Target, an aminomethyltransferase C-terminal domain-containing protein from Pseudomonadota: MGINRYLVMLTAKDSEAHAHGGEPIWLNDKLAGHTTSGTFGHSVGCTVMMGYINCLDTKLEKTLSNGNFEVEIACRRFPAQASLEAPYDPKGVVLEK

Starting minibinder, 63 residues: SHFFRSEEARRLLDFFRRVLEELRQEGASERHFERLYKFFLKFFPDESDRKALKRIYDDFLAQ

This is the structural model for those sequences.
Amino acid sequence: MGINRYLVMLTAKDSEAHAHGGEPIWLNDKLAGHTTSGTFGHSVGCTVMMGYINCLDTKLEKTLSNGNFEVEIACRRFPAQASLEAPYDPKGVVLEK
Amino acid sequence: SHFFRSEEARRLLDFFRRVLEELRQEGASERHFERLYKFFLKFFPDESDRKALKRIYDDFLAQ
Repeated sequence: MGINRYLVMLTAKDSEAHAHGGEPIWLNDKLAGHTTSGTFGHSVGCTVMMGYINCLDTKLEKTLSNGNFEVEIACRRFPAQASLEAPYDPKGVVLEK
Repeated sequence: SHFFRSEEARRLLDFFRRVLEELRQEGASERHFERLYKFFLKFFPDESDRKALKRIYDDFLAQ
């Protein structure tokens, strides 16, 4: 198996990237997940989003550091950066119990 | 920085609250909440906005 779902924070420098939840997250041109929520940037000039990505569990940190992430909003792709500081593995949580 | 008390700053503070609630619903621990709080601090250089962020965090933990 080896593929896990991770909750990550993403930022996009284009403040017009307005994520509402459900937007595709692309990693290296492949569909990797979707946003759950986001908000517009303010004086720091970026948009902050949260989303789930699917990733092989052996290389999460390398994937988040080296991956080419994009979020697709209204049929436009916006470059995004995934944050290593707050990744959360919901699989480590007792689900459906 | 000159508009951190604006509606846009409030939207980011509200977003923080919603992400905390989502983490709670997913069963995250206080360690994860603290990491998220520290992550959000980076977006608020002004002391007043940081106090608002801290208040939201403390209220969340008290629930």

The site was a largely nonpolar strand surface around target Met9, Val48 and Met50, bordered by loops carrying His42 to Val44 and Glu85 to Tyr88. The binder covered it with helices 1 and 2. Nothing was measured: every structure and outcome here came from a prediction model. Each mutant was compared with its parent sequence, the best design up to that point.

The Leu12Ile, Phe15Lys, Lys42Asn mutant was predicted to lose affinity. In the parent, binder Leu12 had touched target Thr39, Phe15 had covered target Met9, Ser37 to Thr39, Val48 and Met49, and Lys42 had formed a salt bridge with target Glu85. The mutant could not be placed reliably. Burying a charge at position 15 was a plausible cause, though not an isolated one.

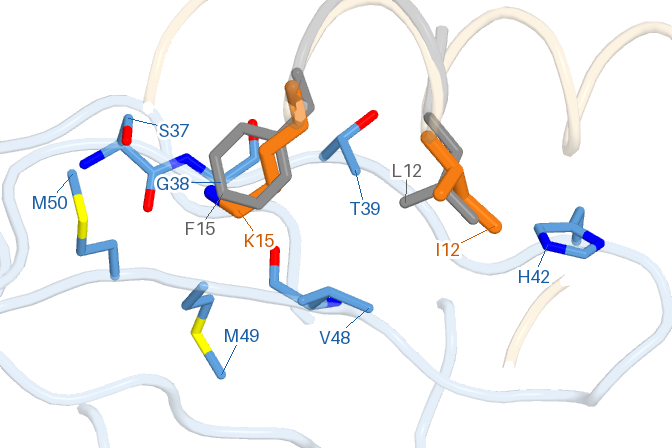
Phe15Lys and Leu12Ile laid onto the parent pose, with old side chains gray, new ones orange and target residues, including Thr39 and Val48, blue. Dashes in these pictures mark polar contacts in a single prediction; the text counts only contacts that most of the models share.

With Phe15Leu, Phe39Asn, Phe40Trp and Phe43Leu, the binder ranked below the parent in the predictions. All four rings had lain against target Met9, Val48 or both. No dependable complex emerged, perhaps because so much of the nonpolar face changed at once.

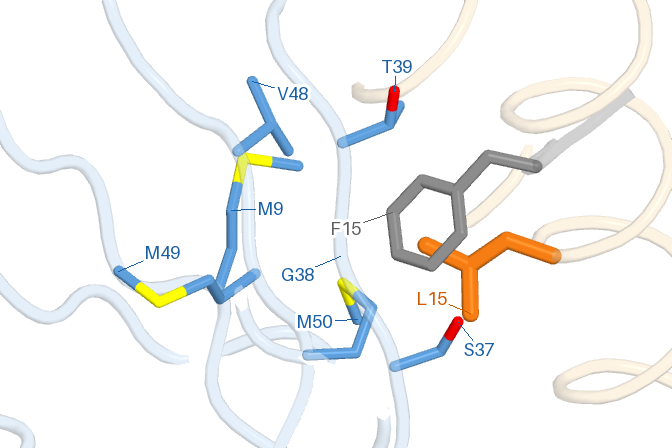
Phe15Leu beside target Met9, Thr39 and Val48.

Following Glu26Pro, Phe39Leu and Phe43Ile, the target was expected to be bound worse. Binder Glu26 had paired with target Arg5 and hydrogen-bonded to Tyr52 and Tyr88, while both rings had met target Val48. The new arrangement was uncertain. Proline may have distorted helix 1, and the smaller side chains may have left gaps.

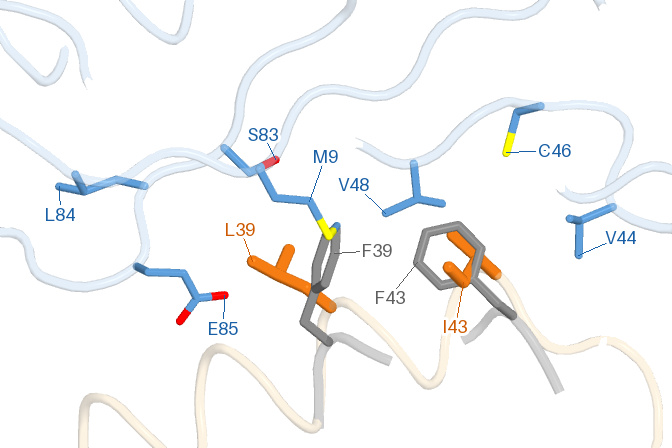
Phe39Leu and Phe43Ile near target Met9, Val44 and Val48.

Upon Phe4Met, Glu22His, Ala28Glu and Arg35Asp, the modelled complex formed less readily. Binder Phe4 had rested on target His42 and Ser43, Glu22 on target Met50 and loop residue Ala28 on target Tyr88, while Arg35 had grazed target Glu85. With no trustworthy structure, these scattered swaps could not be disentangled.

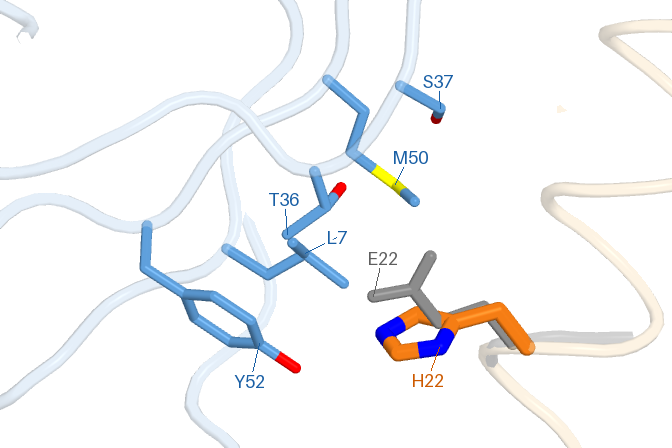
Glu22His laid onto the parent pose near target Leu7, Met50 and Tyr52.

The Phe15Tyr mutant was computed to bind worse. One added hydroxyl was enough to leave the binder without a well-defined position. The patch between target Met9, Thr39 and Val48 probably lacked room or a hydrogen-bond partner for it.

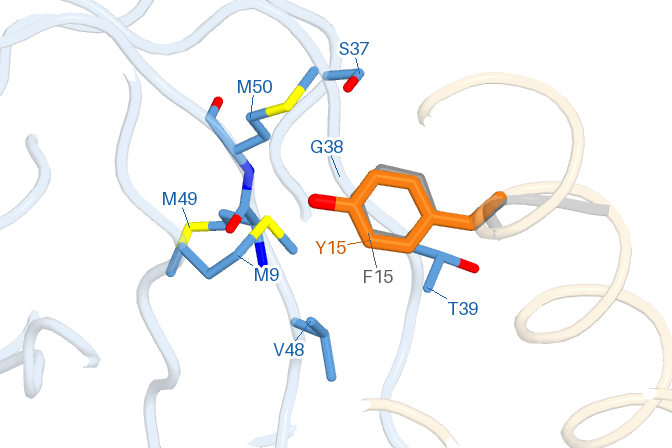
Phe15Tyr laid onto the parent pose over target Met9, Thr39 and Val48.

The Phe15Leu, Arg18Glu, Gln25Glu, Glu26Ala mutant gained predicted affinity. Along helix 1, Leu15 covered a smaller patch than the ring had, touching target Ser37, Thr39 and Val48. Where Arg18 had made no lasting contact, Glu18 hydrogen-bonded to target Ser37 and leaned on Met50. Ala26 gave up the links to target Arg5 and Tyr52 but kept the backbone hydrogen bond to Tyr88 and settled against that residue. Position 25 stayed free.

Binder Arg11 also gained a hydrogen bond to target Thr39, and Glu22 reached target Leu7. This suggested that the helix had seated better, though no single swap could be credited. All four were carried forward.

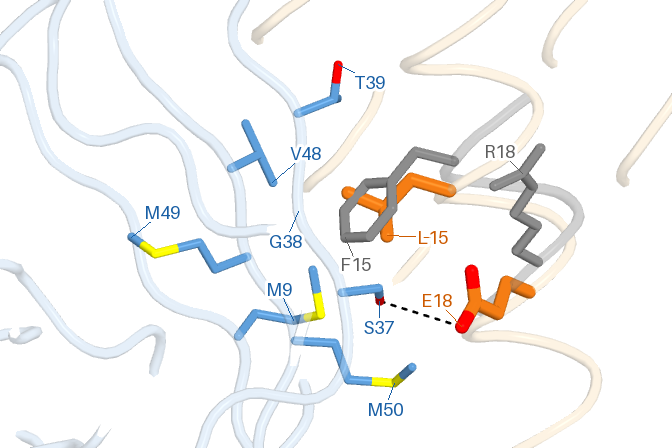
Phe15Leu and Arg18Glu beside target Ser37, Thr39 and Met50.

With Leu15Tyr, Gly27Ala and Phe43Trp, predicted binding ranked far below that of the new parent sequence. Binder Phe43 had fitted against target Val44 and Val48, next to the Leu15 patch, and loop residue Gly27 had only brushed target Tyr88. No reliable placement remained. Tyrosine at 15 had already hurt alone, and tryptophan may have added crowding.

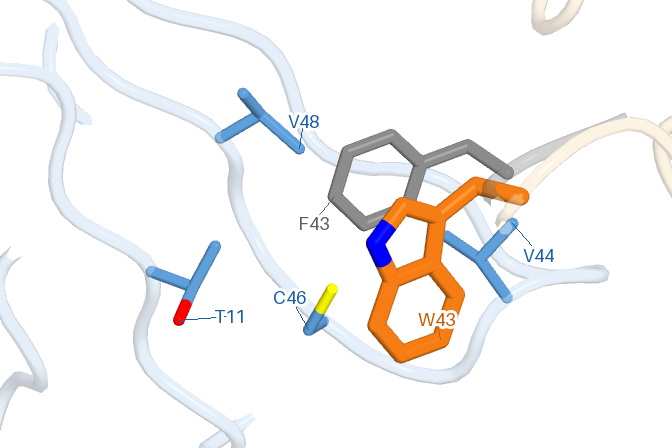
Phe43Trp laid onto the parent pose near target Val44, Cys46 and Val48.

Following Glu8Leu, Val19Phe, Ala28Val and Ser29Ala, the target was predicted to be bound far worse. Binder Glu8 had hydrogen-bonded to the backbone of target His42 and Ser43 and to the Ser43 side chain, which leucine cannot do. Val19 had sat on target Met9 and Met50, where a ring might not fit. Ala28 had met target Tyr88, and Ser29 was marginal. The mutant's own contacts were unresolved.

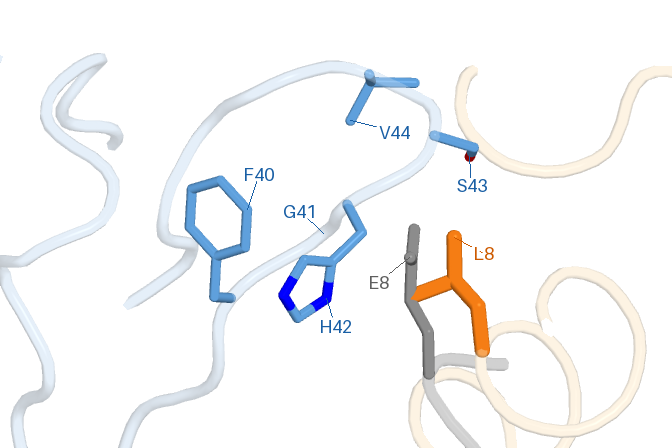
Glu8Leu beside target Phe40 to Val44.

Upon Glu8Asn, Ala28Val and Arg31Tyr, the computed complex formed far less readily and had no settled geometry. Binder Arg31 had hardly reached target Glu96, so the other swaps seemed likelier causes. Asparagine, shorter and neutral, may not have held the target His42 loop, and valine may have crowded target Tyr88.

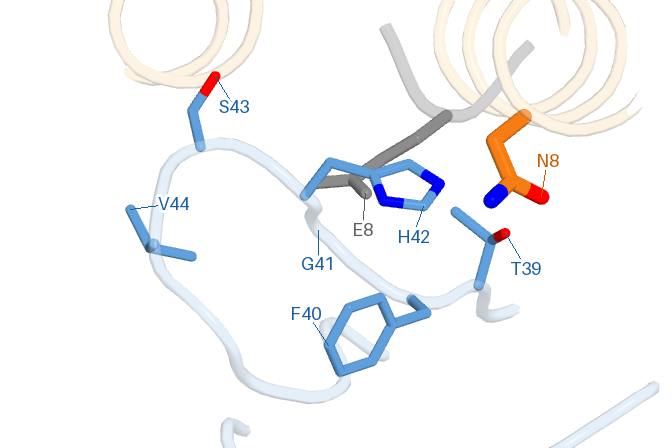
Glu8Asn near target Gly41, His42 and Ser43.

The Glu8Ser, Leu15Met, Ala28Thr mutant bound far worse in the prediction. Its placement was doubtful. Serine was probably too short for the loop hydrogen bonds, and methionine altered the shape facing target Thr39 and Val48. Binder positions 8 and 28 had changed together each time, so their effects could not be separated.

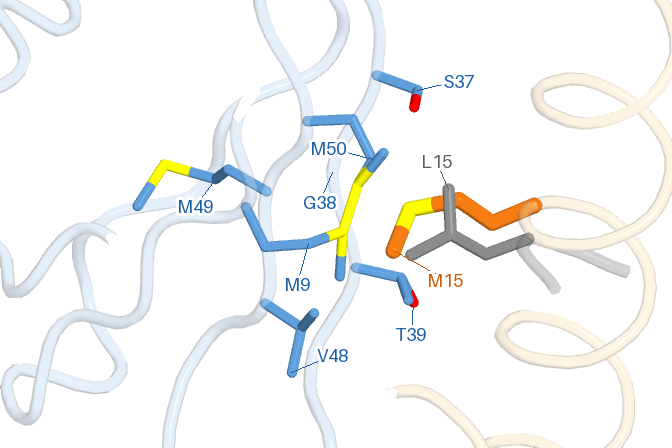
Leu15Met over target Ser37, Thr39 and Val48.

The Glu22Leu mutant suffered a large loss of predicted affinity. Binder Glu22 had lain along target Leu7, Met50 and Tyr52 and hydrogen-bonded to the tyrosine. Leucine gave no convincing complex despite these nonpolar neighbours, suggesting that the carboxylate mattered.

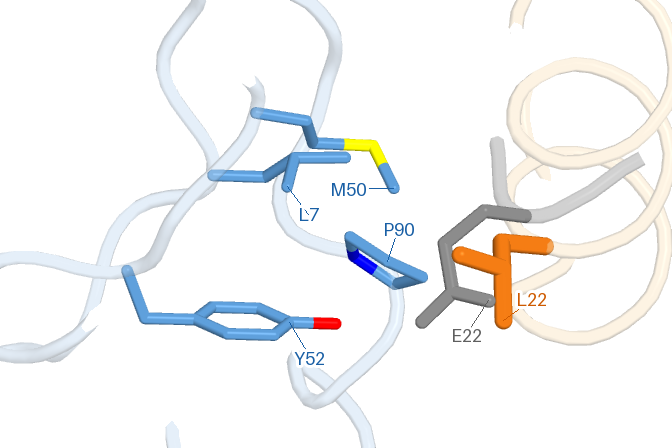
Glu22Leu beside target Leu7, Met50 and Tyr52.

With Arg5Ala, Leu23Tyr, His32Tyr and Phe43Tyr, the binder was computed to rank far below the parent. Its Leu23 and His32 had touched target Tyr88, Phe43 had covered target Val44 and Val48, and its Arg5 had skimmed target Ser43. Three bulky, hydroxyl-bearing rings may have been hard to bury, but the structure was too uncertain to show this.

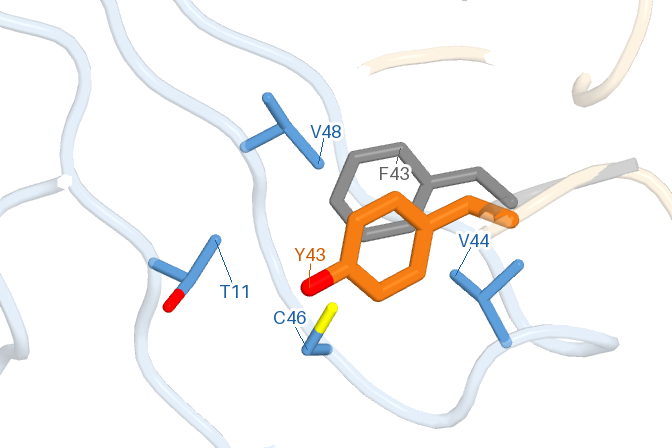
Phe43Tyr laid onto the parent pose near target Thr11, Val44 and Val48.

Following Leu23Phe, the target was expected to be bound better. Near the end of helix 1, leucine had touched only target Tyr88, whereas phenylalanine reached Leu7, Val8, Met9, Met50 and Ala86. The ring apparently filled nonpolar space that leucine had left open.

Binder Ala28 and His32 no longer rested on target Tyr88, and Ala26 traded its hydrogen bond there for a backbone-to-backbone one with target Asp89. Binder Leu15 picked up target Gly38, and Arg35 met target Leu84. This mutant became the parent sequence.

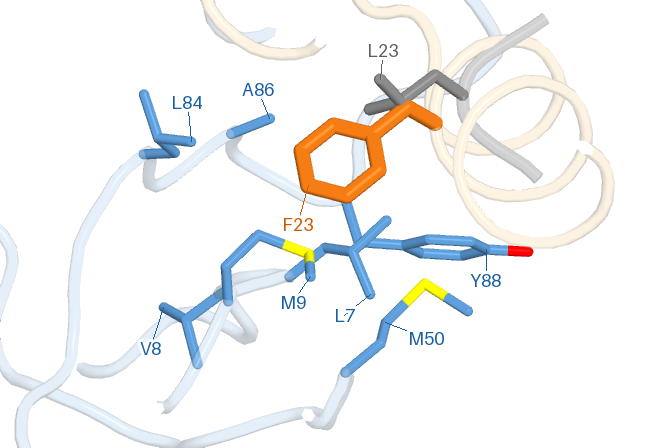
Leu23Phe among target Leu7, Met9, Met50, Ala86 and Tyr88.

Upon Ala26Glu, His32Phe and Phe43Leu, the modelled complex formed far less readily. Binder Ala26 had lain against target Tyr88 and bonded to Asp89, His32 had touched target Ala86, and Phe43 had spanned target Val44, Cys46 and Val48. The mutant had no clear docking position. The original glutamate may no longer have fitted at 26, although either helix 2 swap could also have been responsible.

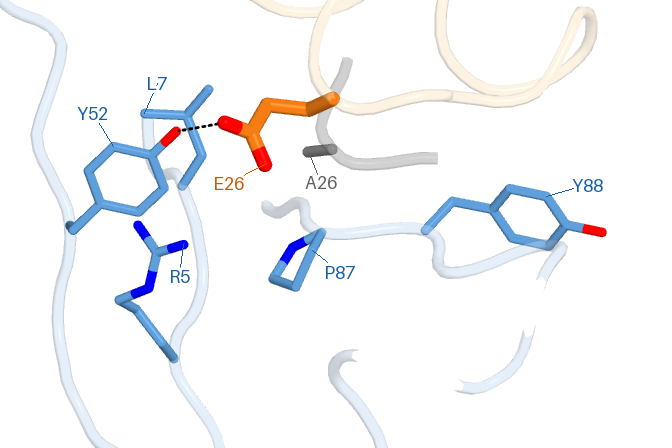
Ala26Glu near target Arg5, Tyr52 and Tyr88.

The Phe39Ser mutant was predicted to bind far worse. This helix 2 ring had bridged target Met9, Thr11, Val48 and Leu84. A small polar side chain presumably could not cover that surface, and no credible complex remained.

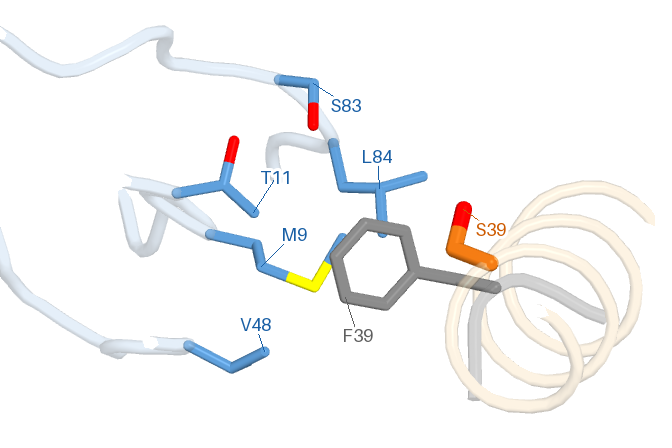
Phe39Ser beside target Met9, Thr11, Val48 and Leu84.

The Leu13Phe, Phe33Leu, Glu34Arg mutant made a large gain in predicted affinity. None of these positions held a steady target contact before or after, and the only addition was binder Phe23 against target Val8. The contacts did not explain the gain, though better packing between the binder's helices was one possibility. All three swaps were kept.

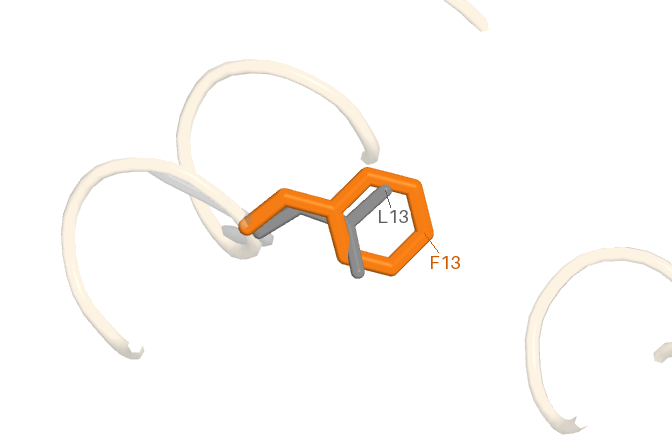
Leu13Phe, with no target residue close enough to be drawn.

With Phe4Gly, Glu7Ala, Val19Ala and His32Gln, the binder ranked below the parent in predicted binding. Positions 4 and 7 had no lasting target contact either way. Ala19 kept target Met50 but lost Met9. His32 had hydrogen-bonded to the target Leu84 backbone and rested on Leu84 and Ala86, whereas Gln32 only bonded to the target Glu85 backbone. Binder Phe39 gained target Val48, but Glu22 lost its bond to target Tyr52, and Ala26 left target Tyr88 and Asp89. That end of the interface seemed to have loosened.

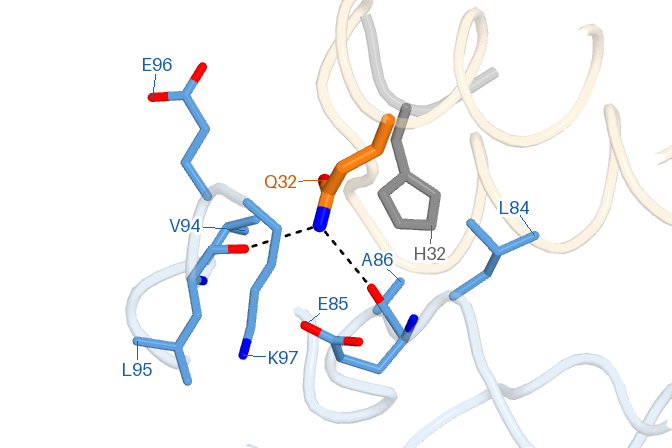
His32Gln beside target Leu84, Glu85 and Ala86.

Following Val19Thr, Phe23Val, Ser29Trp and His32Asn, the target was computed to be bound far worse. The mutant could not be positioned with confidence. Polarity at 19 and a smaller side chain at 23 probably covered target Met9 and Met50 poorly, and asparagine may have fallen short of target Leu84. Binder Ser29 had made no steady contact.

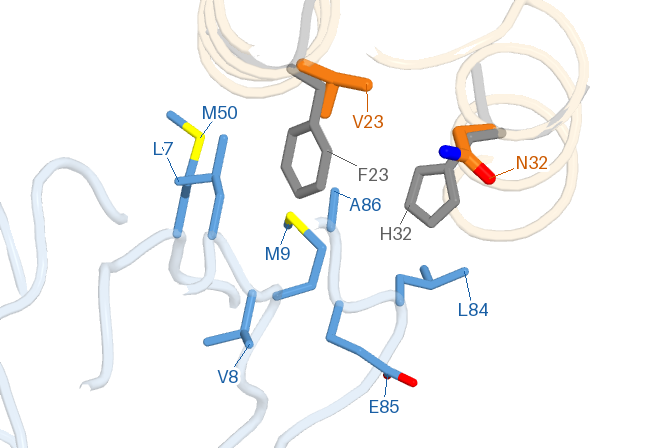
Phe23Val and His32Asn laid onto the parent pose near target Met9, Met50, Leu84 and Ala86.

The Leu15Lys, Glu25Met, Phe43Leu mutant was predicted to form the complex far less readily. Its contacts could not be assigned. Binder Glu25 had only grazed target Pro90, so likelier causes were a charge facing target Thr39 and Val48, and the missing ring over target Val44 and Cys46.

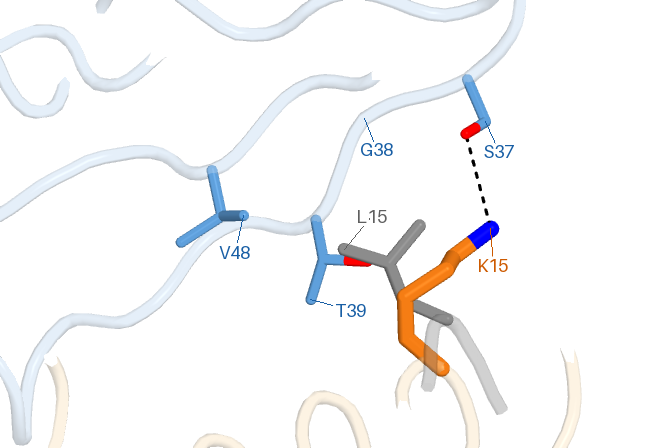
Leu15Lys over target Ser37, Gly38, Thr39 and Val48.

The best design carried Leu13Phe, Phe15Leu, Arg18Glu, Leu23Phe, Gln25Glu, Glu26Ala, Phe33Leu and Glu34Arg. It had a confidently modelled interface and was predicted to bind far better than the start.

Final sequence: SHFFRSEEARRLFDLFREVLEEFREAGASERHLRRLYKFFLKFFPDESDRKALKRIYDDFLAQ

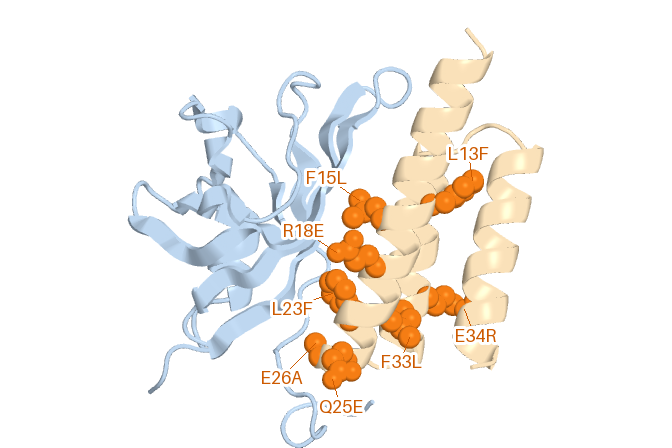
The final complex, with the target pale blue, the binder pale orange and side chains that differ from the start as orange spheres.

The predictions favored a continuous nonpolar face over target Met9, Val48 and Met50, built from binder Leu12, Leu15, Val19 and Phe23 on helix 1 and Leu36, Phe39, Phe40 and Phe43 on helix 2. Single swaps supported phenylalanine over leucine at 23 and over serine at 39.

Around that face they favored hydrogen-bonding side chains: Glu8 to the target His42 to Val44 backbone, Arg11 to target Thr39, Glu18 to target Ser37, Glu22 to target Tyr52 and His32 to the target Leu84 backbone. Small Ala26 fitted beside target Tyr88 and Asp89. Away from the interface, binder Phe13, Leu33 and Arg34 helped as a group.

The clearest things to avoid in the binder were tyrosine at 15, leucine at 22 and serine at 39. The predictions also disfavored lysine at 15 and every replacement tried for Glu8, Val19, Ala28, His32 or Phe43, although those were only tested alongside other swaps.